# Minibinder design against an immunity protein 72 domain-containing protein

The target was an immunity protein 72 domain-containing protein from Betaproteobacteria.

Target sequence: MQKLFIPSLGTELKLAQDWYFMLHDEHRNATLVELLTAEGLLGPRKLANEEDAGEPWAEYCFDARLPAGATLKLDRIYIRKNQGDFDSVTFHLKGAKVPSRTEVRKGVAIGAGGREEFSYERKIPSRGVRFWVRLDDANNIHFE

Starting binder: QYFGLPPGNHWNLLAMARTLRQVKNEHPERAHAIAEAEAEEEGEDEEEREERRRDPDAITVEALARLYAELYQ

All structures and outcomes were computed, and none was measured by experiment.

## Trial 1: T19S+R21I

Variant T19S+R21I behaved as a far poorer binder than the starting design, the first reference, in the prediction. In the binder's first helix, T19 had rested on target L4, while R21 lay against target I79 and Q83 and formed a salt bridge with D87. Isoleucine cannot supply that charge, but the variant had no reliable placement, so individual losses could not be traced.

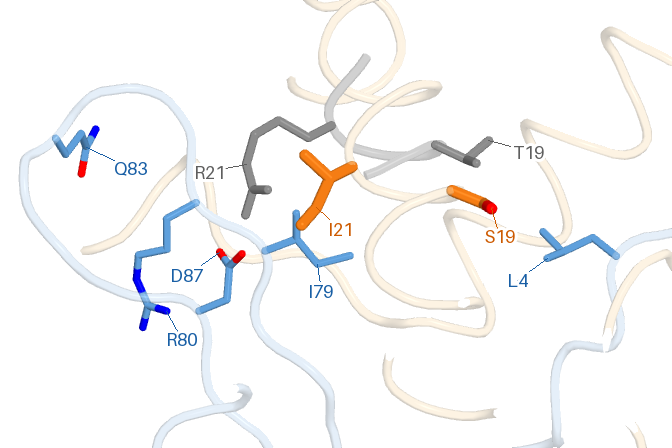
T19S+R21I near target L4, I79, Q83 and D87, with old side chains gray, new ones orange and target residues blue. Dashes in these pictures mark polar contacts in a single prediction; only those that persist from model to model count as bonds in the text.

## Trial 2: L13M+R21I

Against the reference, L13M+R21I was predicted to be far worse. Binder L13, in the first helix, had nestled among target P7, L135, A138 and N139. Again, no dependable complex emerged. The shared R21I pointed to the arginine's importance, although it was never tested alone.

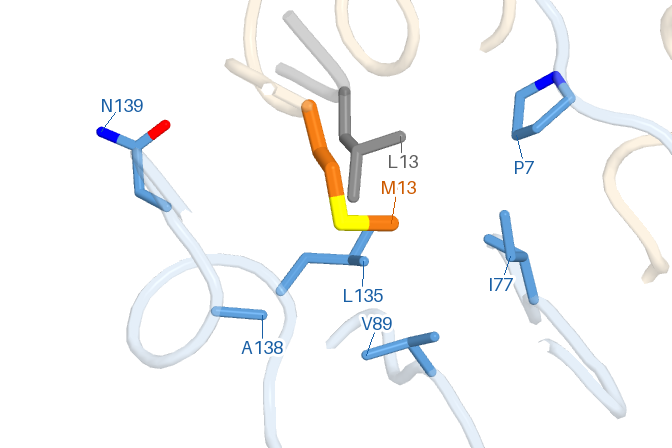
L13M among target P7, L135, A138 and N139.

## Trial 3: Y2L+L5P

The Y2L+L5P variant was predicted to bind better and became the reference. In the binder's N-terminal loop, L2 leaned on target L4 where the tyrosine had touched F5, keeping the backbone hydrogen bond to target I6 but not the one to L4. P5 gave up the leucine's contacts with target T11, L13 and F143, while binder P6 picked up F143. Proline may have stiffened the loop, but neither mutation could be credited separately.

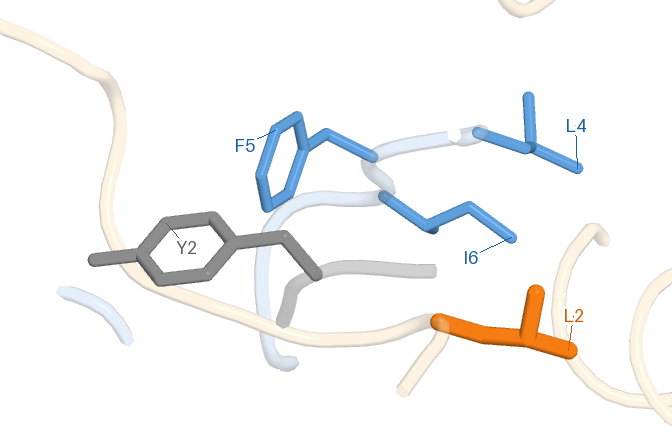
Y2L beside target L4, F5 and I6.

## Trial 4: Q22G+E48A

Q22G+E48A produced tighter predicted binding, and both mutations were carried forward. Position 22, in the first helix, made no lasting target contact before or after. In the third helix, E48A gave up a salt bridge to target R76, and binder E47 now lay against that arginine. The bridge was evidently dispensable, though the contacts did not explain the gain.

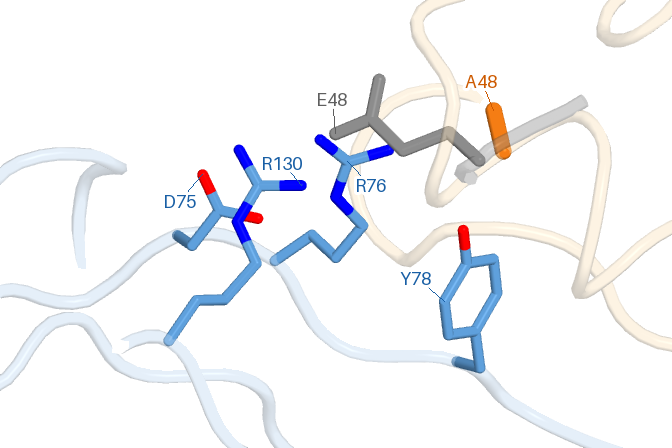
E48A near target R76, Y78 and R130.

## Trial 5: E47R+D57I

Variant E47R+D57I was modelled as a severely compromised binder. E47, in the third helix, had paired with target R28 and lain against R76 and R130, whereas R47 held no stable contact. Repulsion from these arginines was a likely cause. In the binder's following loop, D57 had rested on target K81, which I57 only grazed.

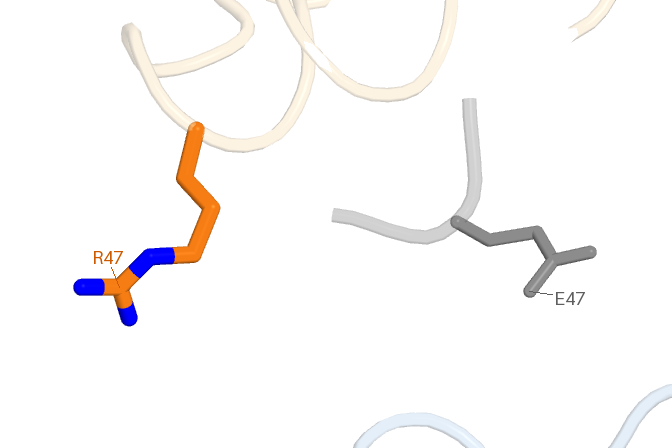
E47R, with the old binder laid onto the new pose and no target residue close enough to draw.

## Trial 6: I59A

Compared with the reference, I59A came out far worse in the prediction. This loop position kept its backbone hydrogen bond to target I79, so its direct contacts did not explain the drop. Binder K24 lost touch with target I79 and R80, and the isoleucine may have supported the binder's own shape in this region.

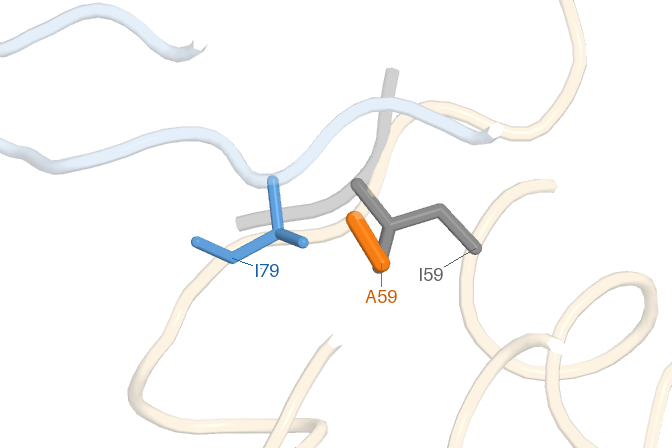
I59A next to target I79.

## Trial 7: A48V

The A48V variant was expected to bind worse and was dropped. Like alanine, valine only brushed target R76 and Y78, and surrounding contacts shifted without a clear explanation. Its β-branched side chain suits a helix less well, which may have contributed.

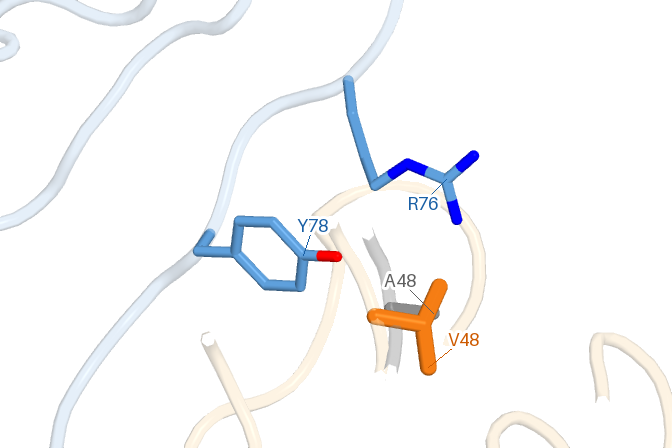
A48V near target R76 and Y78.

## Trial 8: M16K

What M16K produced was far weaker predicted binding. M16, in the first helix, had sat against target L4, I6 and I77, and the lysine variant could not be placed with confidence. Burying a charge in this hydrophobic patch was probably too costly.

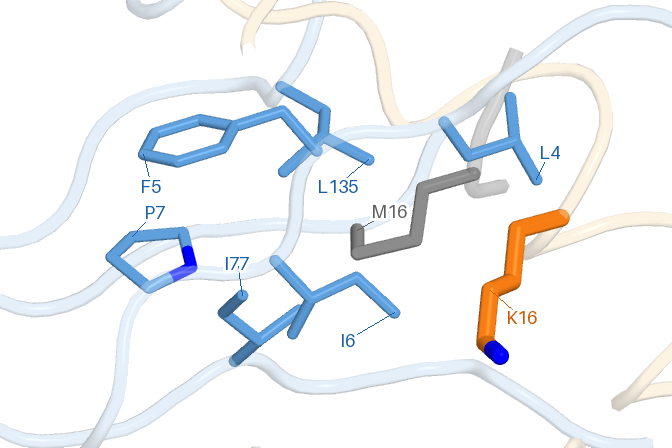
M16K amid target L4, I6 and I77.

## Trial 9: E47R+E50K

Variant E47R+E50K behaved as a much poorer binder in the model. R47 lost the salt bridge to target R28 and merely skimmed H27. On the same helix, K50 lost the glutamate's hydrogen bond to target H27 and its packing against H27 and R28. Although E50 had sat near the like-charged target E26, the double charge reversal appeared ill suited to this largely basic surface.

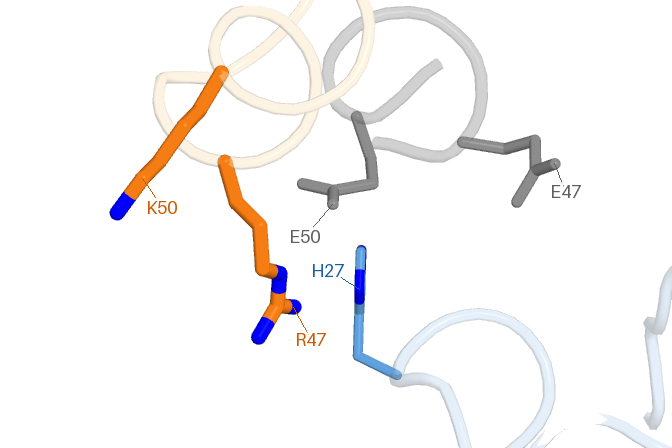
E47R+E50K near target H27, with the old binder laid onto the new pose.

## Trial 10: D57Q

Set against the reference, D57Q was predicted to be worse. Glutamine still touched target K81, but nearby binder D55 lost its salt bridge to target R80. Both replacements tried at position 57 removed a negative charge, suggesting that aspartate suited this basic target loop.

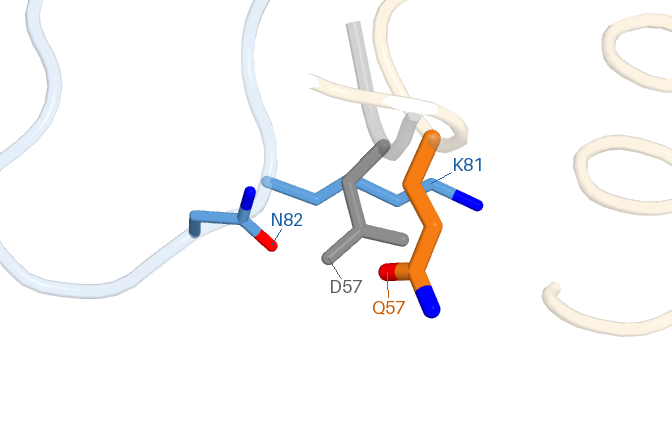
D57Q beside target K81 and N82.

## Trial 11: V61A

The V61A variant was set aside, with weaker computed binding. In the fourth helix, V61 had touched target I6, I77 and I79. Alanine kept its packing and backbone hydrogen bond with I77 but seemed too small to reach the other isoleucines.

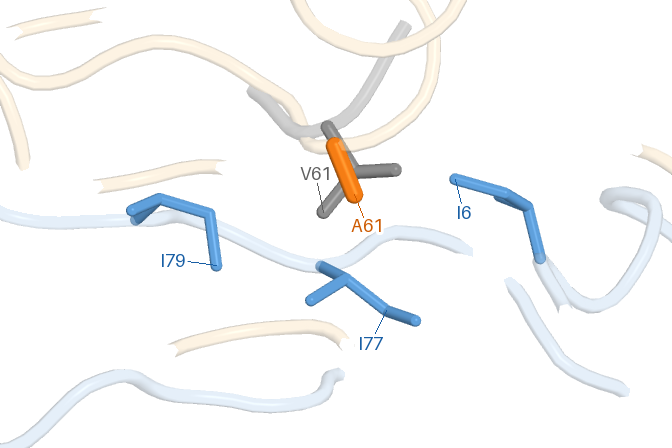
V61A facing target I6, I77 and I79.

## Trial 12: A17V+E47I

For A17V+E47I, the predicted result was weaker binding. In the first helix, V17 added target I79 to the alanine's contact with L135, while binder M16 lost target I77. I47 still lay against target R28 and R130 but could form no salt bridge. Losing that charge may have mattered, though the two effects were not separated.

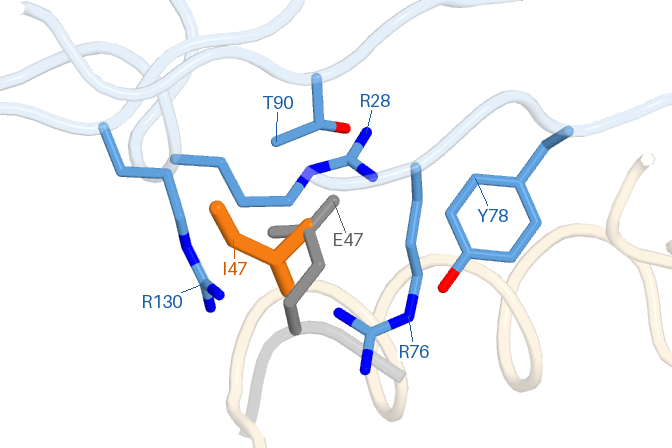
E47I near target R28, R76 and R130.

## Trial 13: N25W+A58W

Variant N25W+A58W was computed to be a far poorer binder. In the first helix, N25 had hardly reached target K81, whereas W25 lay against it and hydrogen-bonded to its backbone. Loop residue A58 had fitted against target Y78 and R80, and W58 kept only Y78. Either bulky ring could have disturbed the fit.

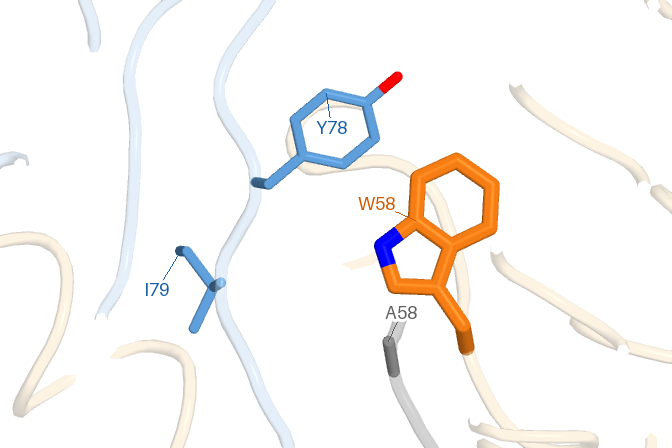
A58W near target Y78 and I79, with the old binder laid onto the new pose.

## Trial 14: K24Y

Relative to the reference, K24Y was predicted to be better, and it became the new reference. This first-helix position had touched target I79 and R80, and now touched R80 and K81. Tyrosine plausibly helped by removing a positive charge beside two basic residues and offering them an aromatic face.

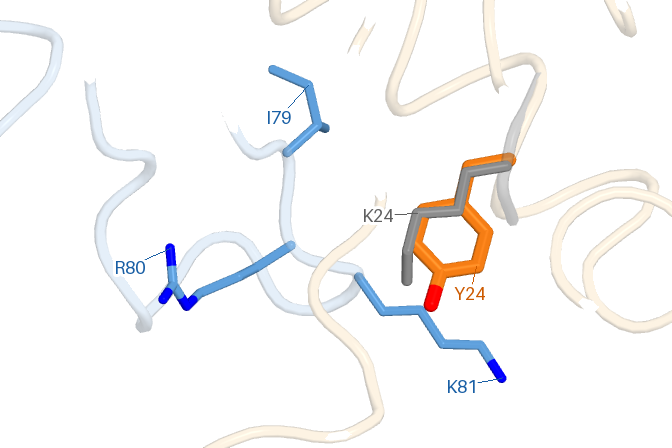
K24Y beside target I79, R80 and K81.

## Trial 15: A48V+E62A

The A48V+E62A variant was predicted to bind worse and was not kept. V48 now pressed on target R76, while binder D45 lost its salt bridge there and E47 swapped its bridge from target R28 to R130. In the fourth helix, E62A removed a contact with target L9. A48V alone had already been unfavorable, so the cost of E62A remained unclear.

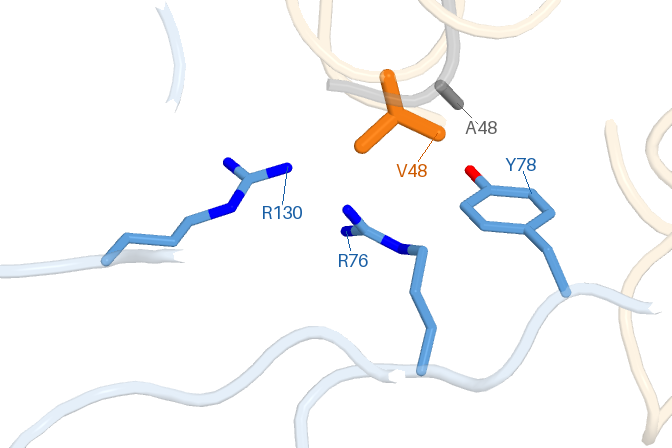
A48V near target R76, Y78 and R130.

## Trial 16: W11F

W11F left predicted binding about the same, and the reference stayed. In the loop before the first helix, W11 had touched target P7, L13, F91, N139 and F143 and hydrogen-bonded to the A138 backbone. Phenylalanine retained only P7, L13 and F143, which apparently sufficed.

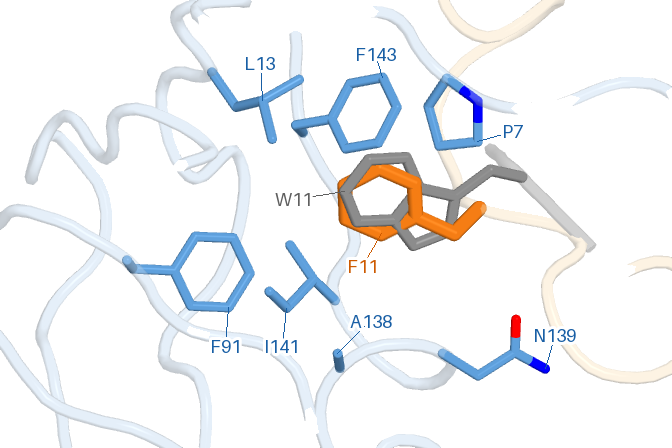
W11F among target P7, L13, F91, A138 and F143.

## Trial 17: W11K

Variant W11K behaved as a far weaker binder in the prediction. Lysine lost all the ring's packing, leaving a backbone hydrogen bond to target N139, and binder G4 lost its hydrogen bonds to target S8. Taken with W11F, this suggested that the pocket needed a large nonpolar group more than the tryptophan's hydrogen bond.

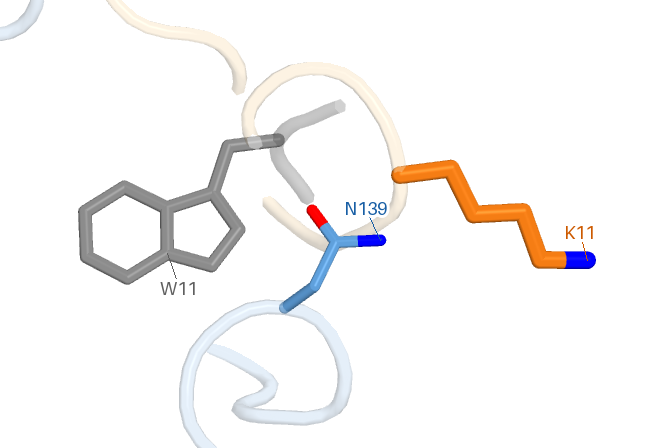
W11K near target N139, with the old binder laid onto the new pose.

## Trial 18: L20I+A58S

Against the reference, L20I+A58S was predicted to be roughly equivalent and was not adopted. In the first helix, I20 traded the leucine's contact with target I6 for L4 and I79, remaining on hydrophobic ground. S58 only grazed target Y78 and R80, where alanine had packed. Both changes may have been tolerated, or they may have offset each other.

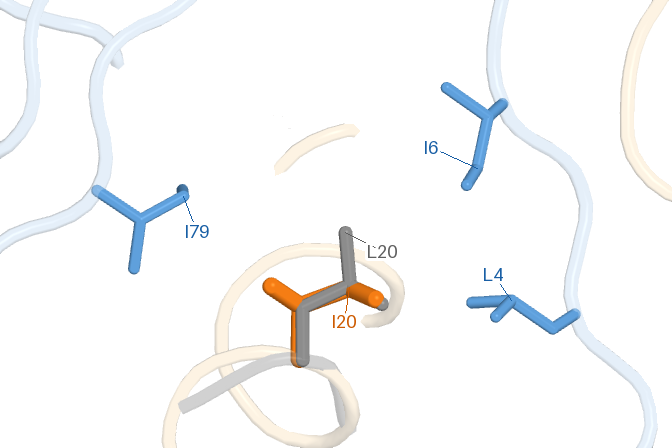
L20I facing target L4, I6 and I79.

## Final design

The best design came from trial 14 and carried Y2L+L5P+Q22G+K24Y+E48A. It was predicted to bind far better than the starting design, with a confidently modelled interface.

Final binder: QLFGPPPGNHWNLLAMARTLRGVYNEHPERAHAIAEAEAEEEGEDEEAREERRRDPDAITVEALARLYAELYQ

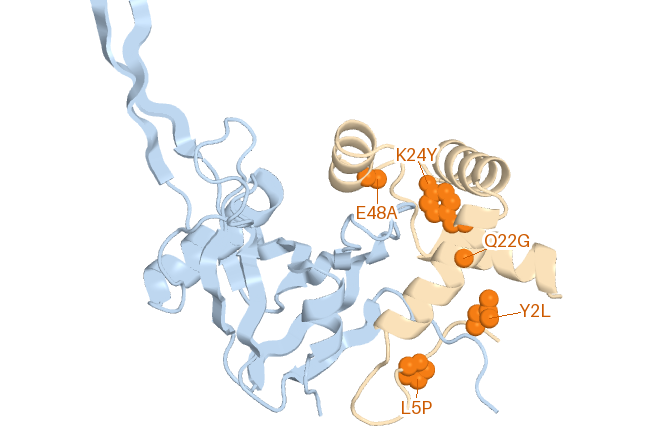
The final complex, with the target pale blue, the binder pale orange and side chains that differ from the start as orange spheres.

## What the target wants from a binder

The predictions favored nonpolar side chains on the target's hydrophobic surfaces: an aromatic ring at binder position 11 against target P7, L13 and F143, methionine at 16 against L4, I6 and I77, and valine at 61 against I6, I77 and I79. Binder L2, G4, I59 and V61 added backbone hydrogen bonds to target I6, S8, I79 and I77, and position 59 did better with isoleucine than with alanine.

Around the target's basic residues, the predictions favored tyrosine at binder position 24, aspartate at 57 and alanine over valine at 48. They also supported keeping binder E47 opposite target R28 and binder R21 opposite target D87, although those two were only changed alongside other positions.

The changes to avoid, on these predictions, were lysine at binder positions 11 or 16, shrinking 59 or 61 to alanine and, less certainly, positive charge facing the target's arginines or tryptophans at 25 and 58 together.